A tryptophan on a loop, next to a tyrosine and an aspartate, is the most distinctive residue of this site on the large polyvalent protein-associated domain-containing protein from Bacillota. The binder is a 71-residue minibinder with three helices. All structures and binding effects here are computed estimates that only experiments could confirm.

Target sequence: MNSQKKKDKTLVLEPIGIDYWDRPVYKDQFGHLWKDVTLGSPHPQLCSALDDAFDGEPDMPIRKDFVIKPSQEKQIDKEKKFQYQMLDRLRNDCDYYLGYGDRNPGVLPSSDERKHIETMKDIWKSFSDTEKPEWLTWEQILDYEKAMCQKD

Starting binder: SPNVTPEEDKEGVRRMKAELRFLVRLAEAGVSAEEIREQFDRALRALPLSSENRAQFQRMFAEIMYFLFNQ

Here is the predicted structure of the unmutated complex.
């Protein structure tokens, strides 16, 4: 670690909202704005906001160390909403594949029936028993697996 | 695409935002850049979007792919 980097203060980022394009926006302790260009993934990739504007486009990648202030209840709720959305999308993909998609693997995000089903299983298992979605059961996932992965 | 109404464009934007979030998670799960690009192109072609918003999503996607695959 060179001496110049030791003189740079670690940025402390506070979430302040989400822009029009679903980029989480953060403000540092100096008042500058940063945007997560990966749209709220678990590993945010931050860029400066052009002109420090809330609606400014991403400009330069962050080059300083940073920490994000914890907002546990908001972050937990956001993560669960995202996981439900992912699972619902994967289920809809299965329904399309088996219906109008005419069993074409290309209609699936990974173009791979086995990968698709395993992703659904992983997400579904990540929920505690009380948090499992009411609209998708394990038995239904196994029915999709049987219908979509029959070659094996 | 030349005849996309404002309401159709707004829905296309909403759907494409969700698609991008999903593709980021697929990339983090190990899906190849080629498969991610193919899925992006398919979704972008299928959704009713104005030419301005199509260009915006192309730029956003390029940024996402750079950060996820060119570190």
């Amino acid at each position: 670690m060179n001496s110049q980097k030791k003189k740079d203060k670690t940025l402390v980022l506070e979430p302040i909202g989400i822009d029009y394009w679903d980029r989480p926006v953060y403000k540092d302790q100096f008042g500058h704005l940063w945007k997560d260009v990966t749209l709220g993934s678990p590993h945010p990739q931050l860029c400066s906001a052009l002109d420090d504007a809330f609606d400014g486009e991403p400009d330069m990648p962050i080059r300083k160390d940073f920490v994000i202030k914890p907002s546990q209840e908001k972050q937990i709720d956001k993560e669960k909403k995202f996981q439900y959305q992912m699972l619902d999308r994967l289920r809809n993909d299965c329904d399309y594949y088996l219906g109008y998609g005419d069993r074409n693997p290309g209609v699936l995000p990974s173009s791979d029936e086995r990968k698709h089903i395993e992703t659904m299983k992983d997400i579904w298992k990540s929920f505690s028993d009380t948090e499992k979605p009411e609209w998708l059961t394990w038995e239904q996932i196994l029915d999709y697996e049987k219908a979509m992965c029959q070659k094996d | 695409s030349p005849n996309v109404t404002p309401e159709e464009d707004k829905e296309g934007v909403r759907r494409m935002k969700a698609e991008l979030r999903f593709l980021v998670r697929l990339a983090e799960a190990g899906v190849s850049a080629e498969e991610i690009r193919e899925q992006f192109d398919r979704a972008l072609r299928a959704l009713p979007l104005s030419s301005e918003n199509r260009a915006q999503f192309q730029r956003m996607f390029a940024e996402i792919m750079y950060f996820l695959f060119n570190q």

The first variant is K17Y, in the binder's first helix, where Lys17 hydrogen-bonds to the backbone of target Tyr20 and lies against Trp21 and Asp22. If this mutation is made, binding is predicted to be poorer. The tyrosine meets Trp21 and Arg23, but the pose shifts, and binder Gln56 and Phe57 leave Trp21. The lost backbone bond may have helped hold the binder in register.

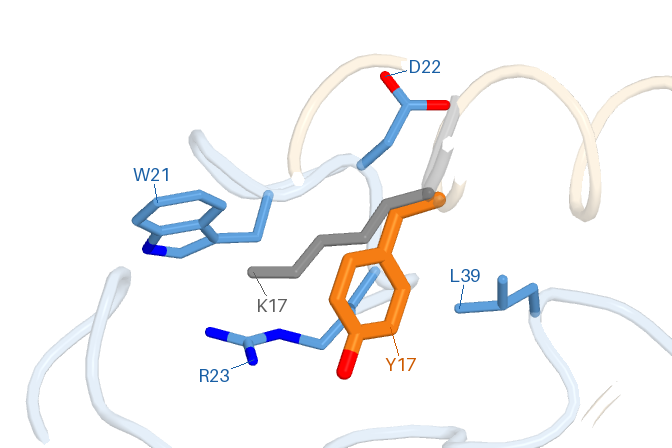
K17Y beside target Trp21, Asp22 and Arg23, with the old side chain gray, the new one orange and target residues blue. Dashes in these pictures mark polar contacts in a single prediction; a bond that most other predictions lack is treated as absent in the text.

In the second helix, Glu35 has no lasting contact with the target. E35R is worth a look, though it leaves predicted binding about where it was. The arginine hydrogen-bonds to the backbone of target Gly106, Leu108 and Pro109, perhaps gaining only what it costs to immobilize a long side chain. It is not kept.

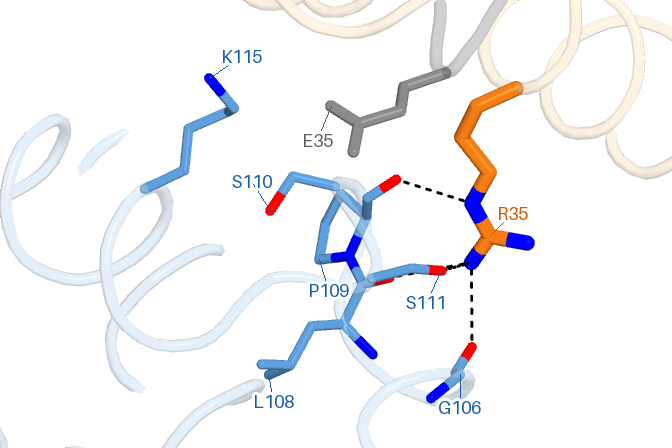
E35R near target Gly106, Leu108 and Pro109.

One turn along, binder Gln39 rests against target Pro109. Swapping in Q39E is expected to give an equally good binder. The glutamate only grazes the proline, suggesting that this contact matters little, and the starting design stays in place.

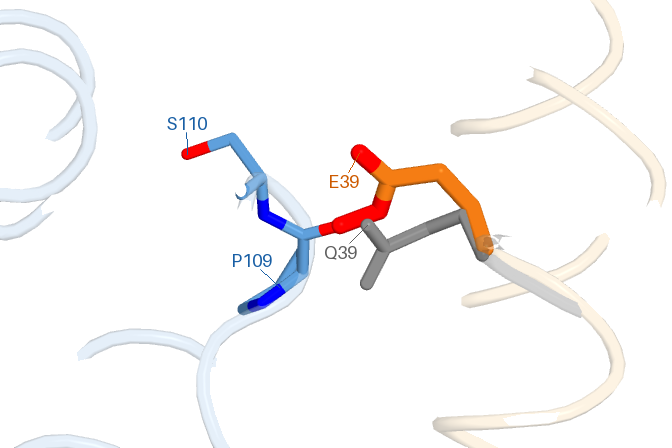
Q39E near target Pro109 and Ser110.

F67V alters the third helix, where Phe67 covers target Val37, Gln45, Cys47 and Pro61. With this mutation, binding is likely to be better. Valine reaches only Val37 and Gln45, but binder Lys17 gains a salt bridge to Asp22, Arg21 packs against that same aspartate, and Glu63 meets Pro58. A smaller side chain may let the binder settle more comfortably. This becomes the best design so far, and the following variants carry F67V.

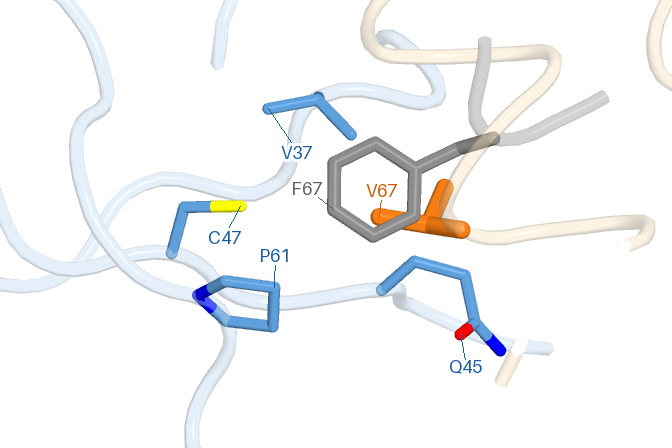
F67V with target Val37, Gln45, Cys47 and Pro61.

Binder Arg15 forms a salt bridge with target Asp93, touches Tyr96 and hydrogen-bonds to the backbone of Val107. Reversing its charge with R15D hardly moves predicted binding. The aspartate finds no stable partner, although a new salt bridge between binder Arg25 and target Glu79 may compensate. Arg15 is retained.

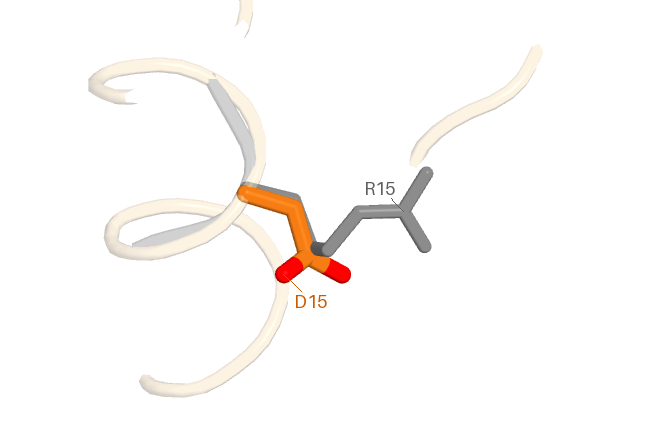
R15D, with no target residue close enough to be drawn.

K17L replaces the binder lysine, which now pairs with Asp22 as well as bonding to the Tyr20 backbone. Swapping it in leaves a much weaker binder in the model. Leucine still lies against Trp21 and Asp22 but makes neither polar interaction, so nonpolar contact seems a poor substitute for the charged amine.

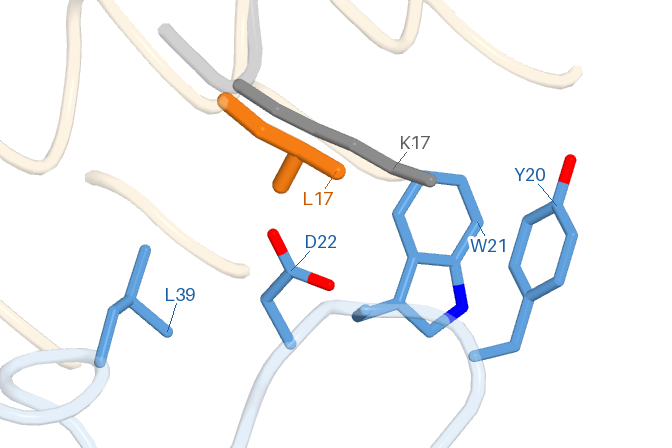
K17L beside target Tyr20, Trp21 and Asp22.

Binder Val67 touches target Val37 and Gln45. If V67W is made, binding is predicted to be far poorer. Tryptophan adds contact with Pro61, yet binder Arg21 no longer packs against Asp22, Glu28 loses its hydrogen bond to Ser41, and Glu63 leaves Pro58. As with phenylalanine, a large ring probably keeps other residues from seating well.

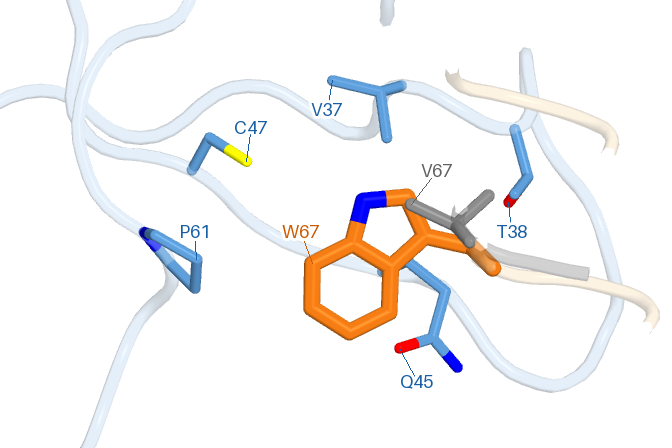
V67W with target Val37, Gln45 and Pro61.

In the first helix, Ala18 sits against target Arg89 and accepts a hydrogen bond from it through the backbone. A18P is computed to impair binding. Proline makes no consistent target contact and, lacking an amide hydrogen, probably distorts the helix.

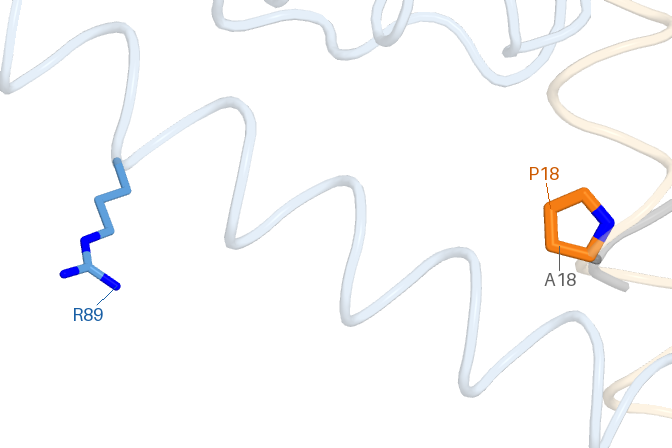
A18P near target Arg89.

K17V puts a short, branched residue in place of the lysine that engages target Tyr20, Trp21 and Asp22. The swap is expected to leave a far weaker binder. Valine touches only Asp22. Tyrosine, leucine and valine differ in shape but all lack the amine, which points to that group as the missing feature.

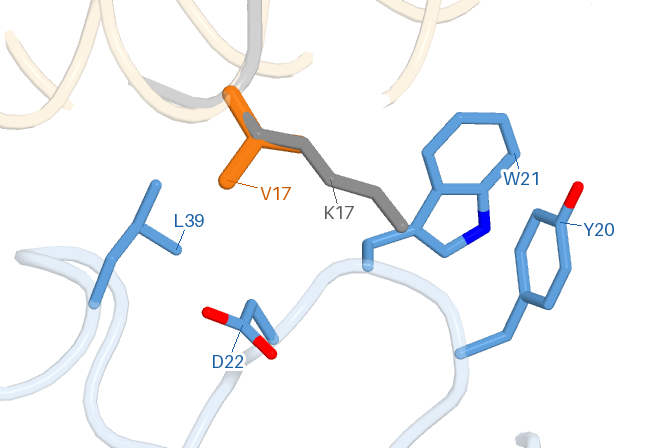
K17V beside target Tyr20, Trp21 and Asp22.

Binder Phe22 nestles against target Met86, Arg89 and Pro109. If F22Y is made, binding is likely to be comparable. Tyrosine keeps the same partners, so the ring apparently does the work and the hydroxyl is merely tolerated. Phenylalanine stays.

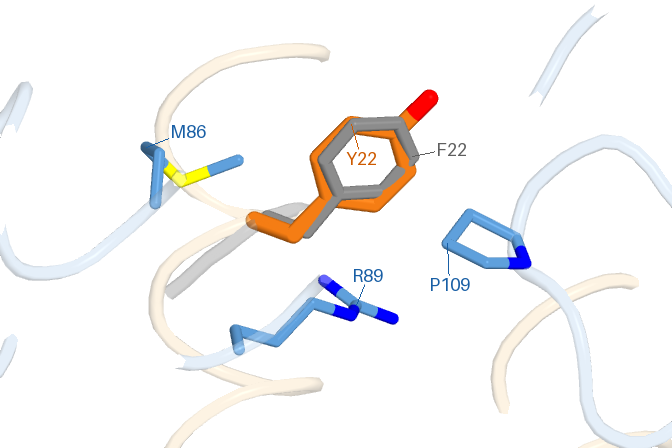
F22Y with target Met86, Arg89 and Pro109.

In the third helix, Phe57 lies against target Trp21. F57N is worth examining, and it sharply impairs predicted binding. Asparagine scarcely reaches the tryptophan, and a new contact there from binder Asn53 does not make up the loss. The broad indole ring seems to need a large nonpolar partner.

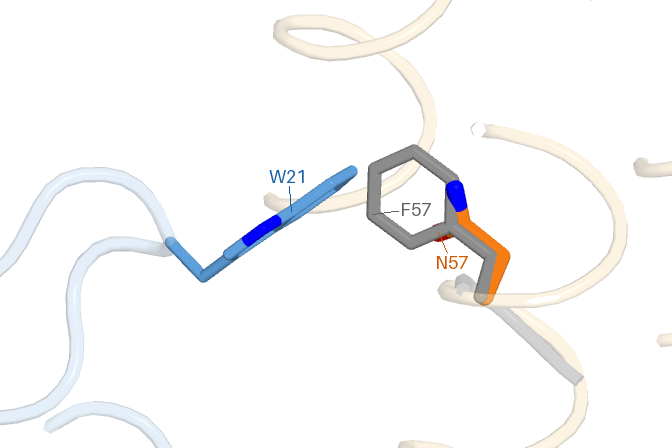
F57N beside target Trp21.

Its neighbor in the binder, Gln56, also touches Trp21 and hydrogen-bonds to target Glu57. Swapping in Q56E should leave a much weaker binder, according to the prediction. Glutamate keeps the Trp21 contact but brings a negative charge up to Glu57. Trading a hydrogen bond for repulsion is the likely cause, despite a new salt bridge from binder Glu63 to target Arg23.

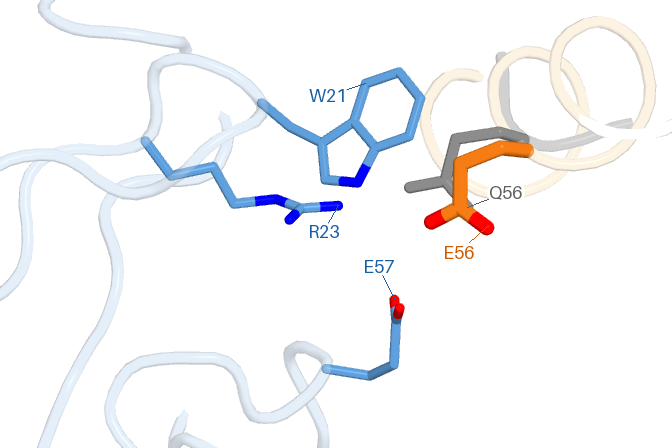
Q56E with target Trp21, Arg23 and Glu57.

Arg42, in the binder's second helix, touches and hydrogen-bonds to target Ser111. With R42K, binding is expected to be much the same. Lysine preserves that bond and rests on Gly106, so either basic residue appears to serve. Arginine is retained.

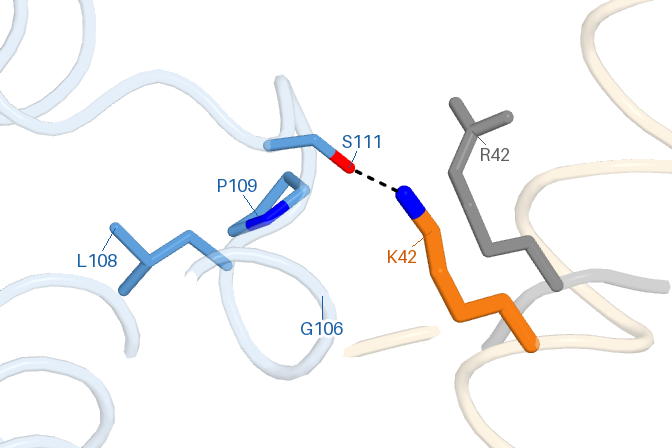
R42K near target Gly106, Pro109 and Ser111.

Leu20, in the binder's first helix, makes a hydrophobic contact with target Leu39. L20R is predicted to impair binding severely. Arginine still touches Leu39 and adds a hydrogen bond to the Trp21 backbone, but it comes close to target Arg23, and binder Lys17 loses its salt bridge to Asp22. The extra positive charge probably both repels Arg23 and disturbs the lysine.

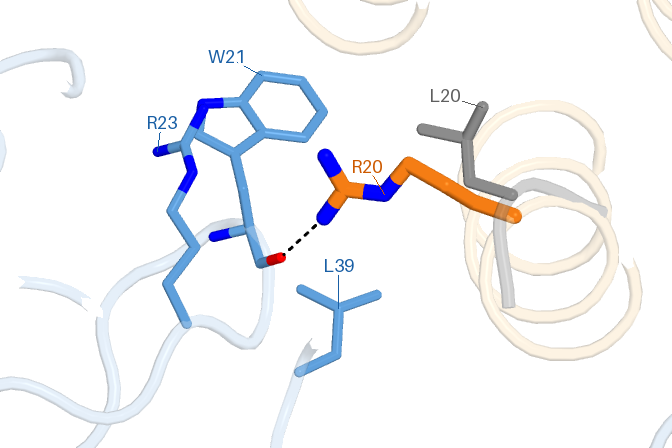
L20R with target Trp21, Arg23 and Leu39.

V67S makes the binder residue facing target Val37 and Gln45 smaller and polar. Swapping it in gives a weaker predicted binder. Serine keeps Gln45 but loses Val37. Taken with the two aromatic residues, this suggests that the position needs some nonpolar bulk, but only a little.

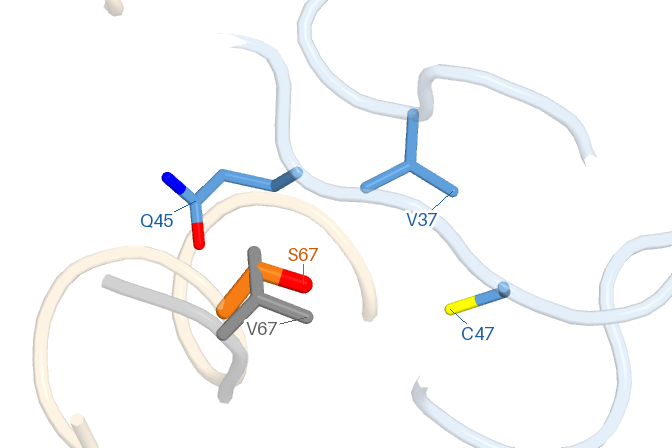
V67S with target Val37, Gln45 and Cys47.

Met60, in the binder's third helix, lies against target Trp21 and Leu39. If M60Y is made, binding is likely to be far poorer. The model cannot place this variant reliably, so its contacts offer no explanation. A rigid ring may simply not fit where flexible methionine does.

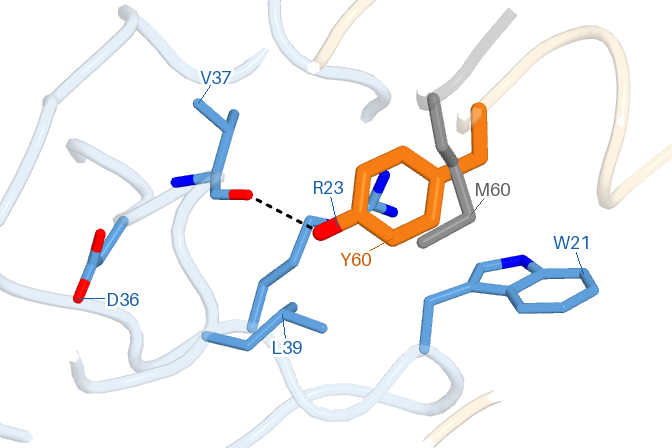
M60Y near target Trp21, Arg23 and Leu39, in an uncertain pose.

Binder Glu63 touches target Pro58 and sits near the like-charged Glu57. E63Q is worth a look, because it improves predicted binding. Glutamine hydrogen-bonds to the backbone of Pro58 and Asp59 and fits against Val37, Cys47 and Pro58. The neutral amide probably helps both by removing repulsion and by donating hydrogen bonds, which a carboxylate cannot do. This mutation is kept.

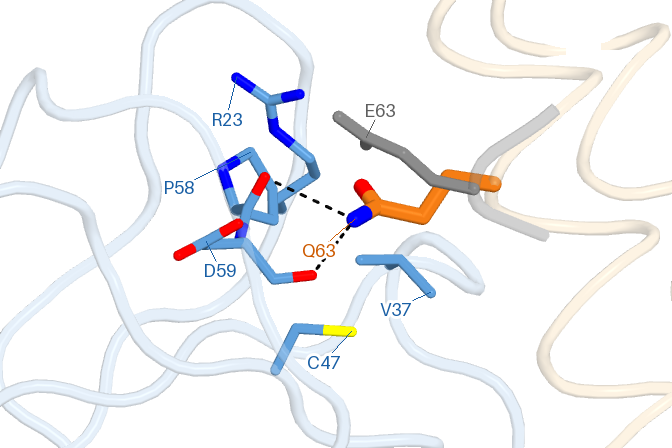
E63Q with target Val37, Cys47, Pro58 and Asp59.

The best design overall is E63Q/F67V. It is predicted to bind far better than the starting design, and its interface is modelled with confidence.

Final binder: SPNVTPEEDKEGVRRMKAELRFLVRLAEAGVSAEEIREQFDRALRALPLSSENRAQFQRMFAQIMYVLFNQ

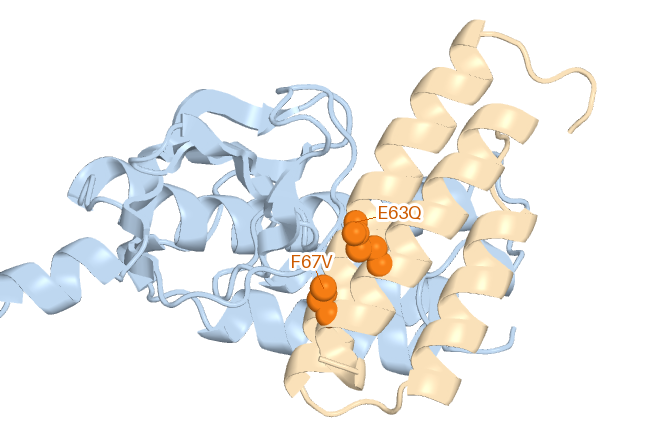
The final complex, with the target pale blue, the binder pale orange and the E63Q/F67V side chains as orange spheres.

The predictions favor a binder that surrounds target Trp21 and satisfies the polar groups beside it. Binder position 17 does best with lysine, which reaches both the Tyr20 backbone and Asp22. Position 57 favors a large nonpolar ring, position 60 a flexible methionine, and position 20 an uncharged leucine. Along the acidic loop from target Glu57 to Asp59, neutral hydrogen-bond donors are preferred, with glutamine at binder positions 56 and 63. Position 67 favors a small hydrophobic side chain against target Val37.

The surface from target Asp93 to Ser111 appears more forgiving, since the mutations tried at binder positions 15, 22, 35, 39 and 42 leave predicted binding about the same. The features to avoid are negative charge near target Glu57, positive charge at binder position 20, loss of the amine at 17, proline at 18, a small polar residue at 57 or 67, and bulky rings at 60 or 67.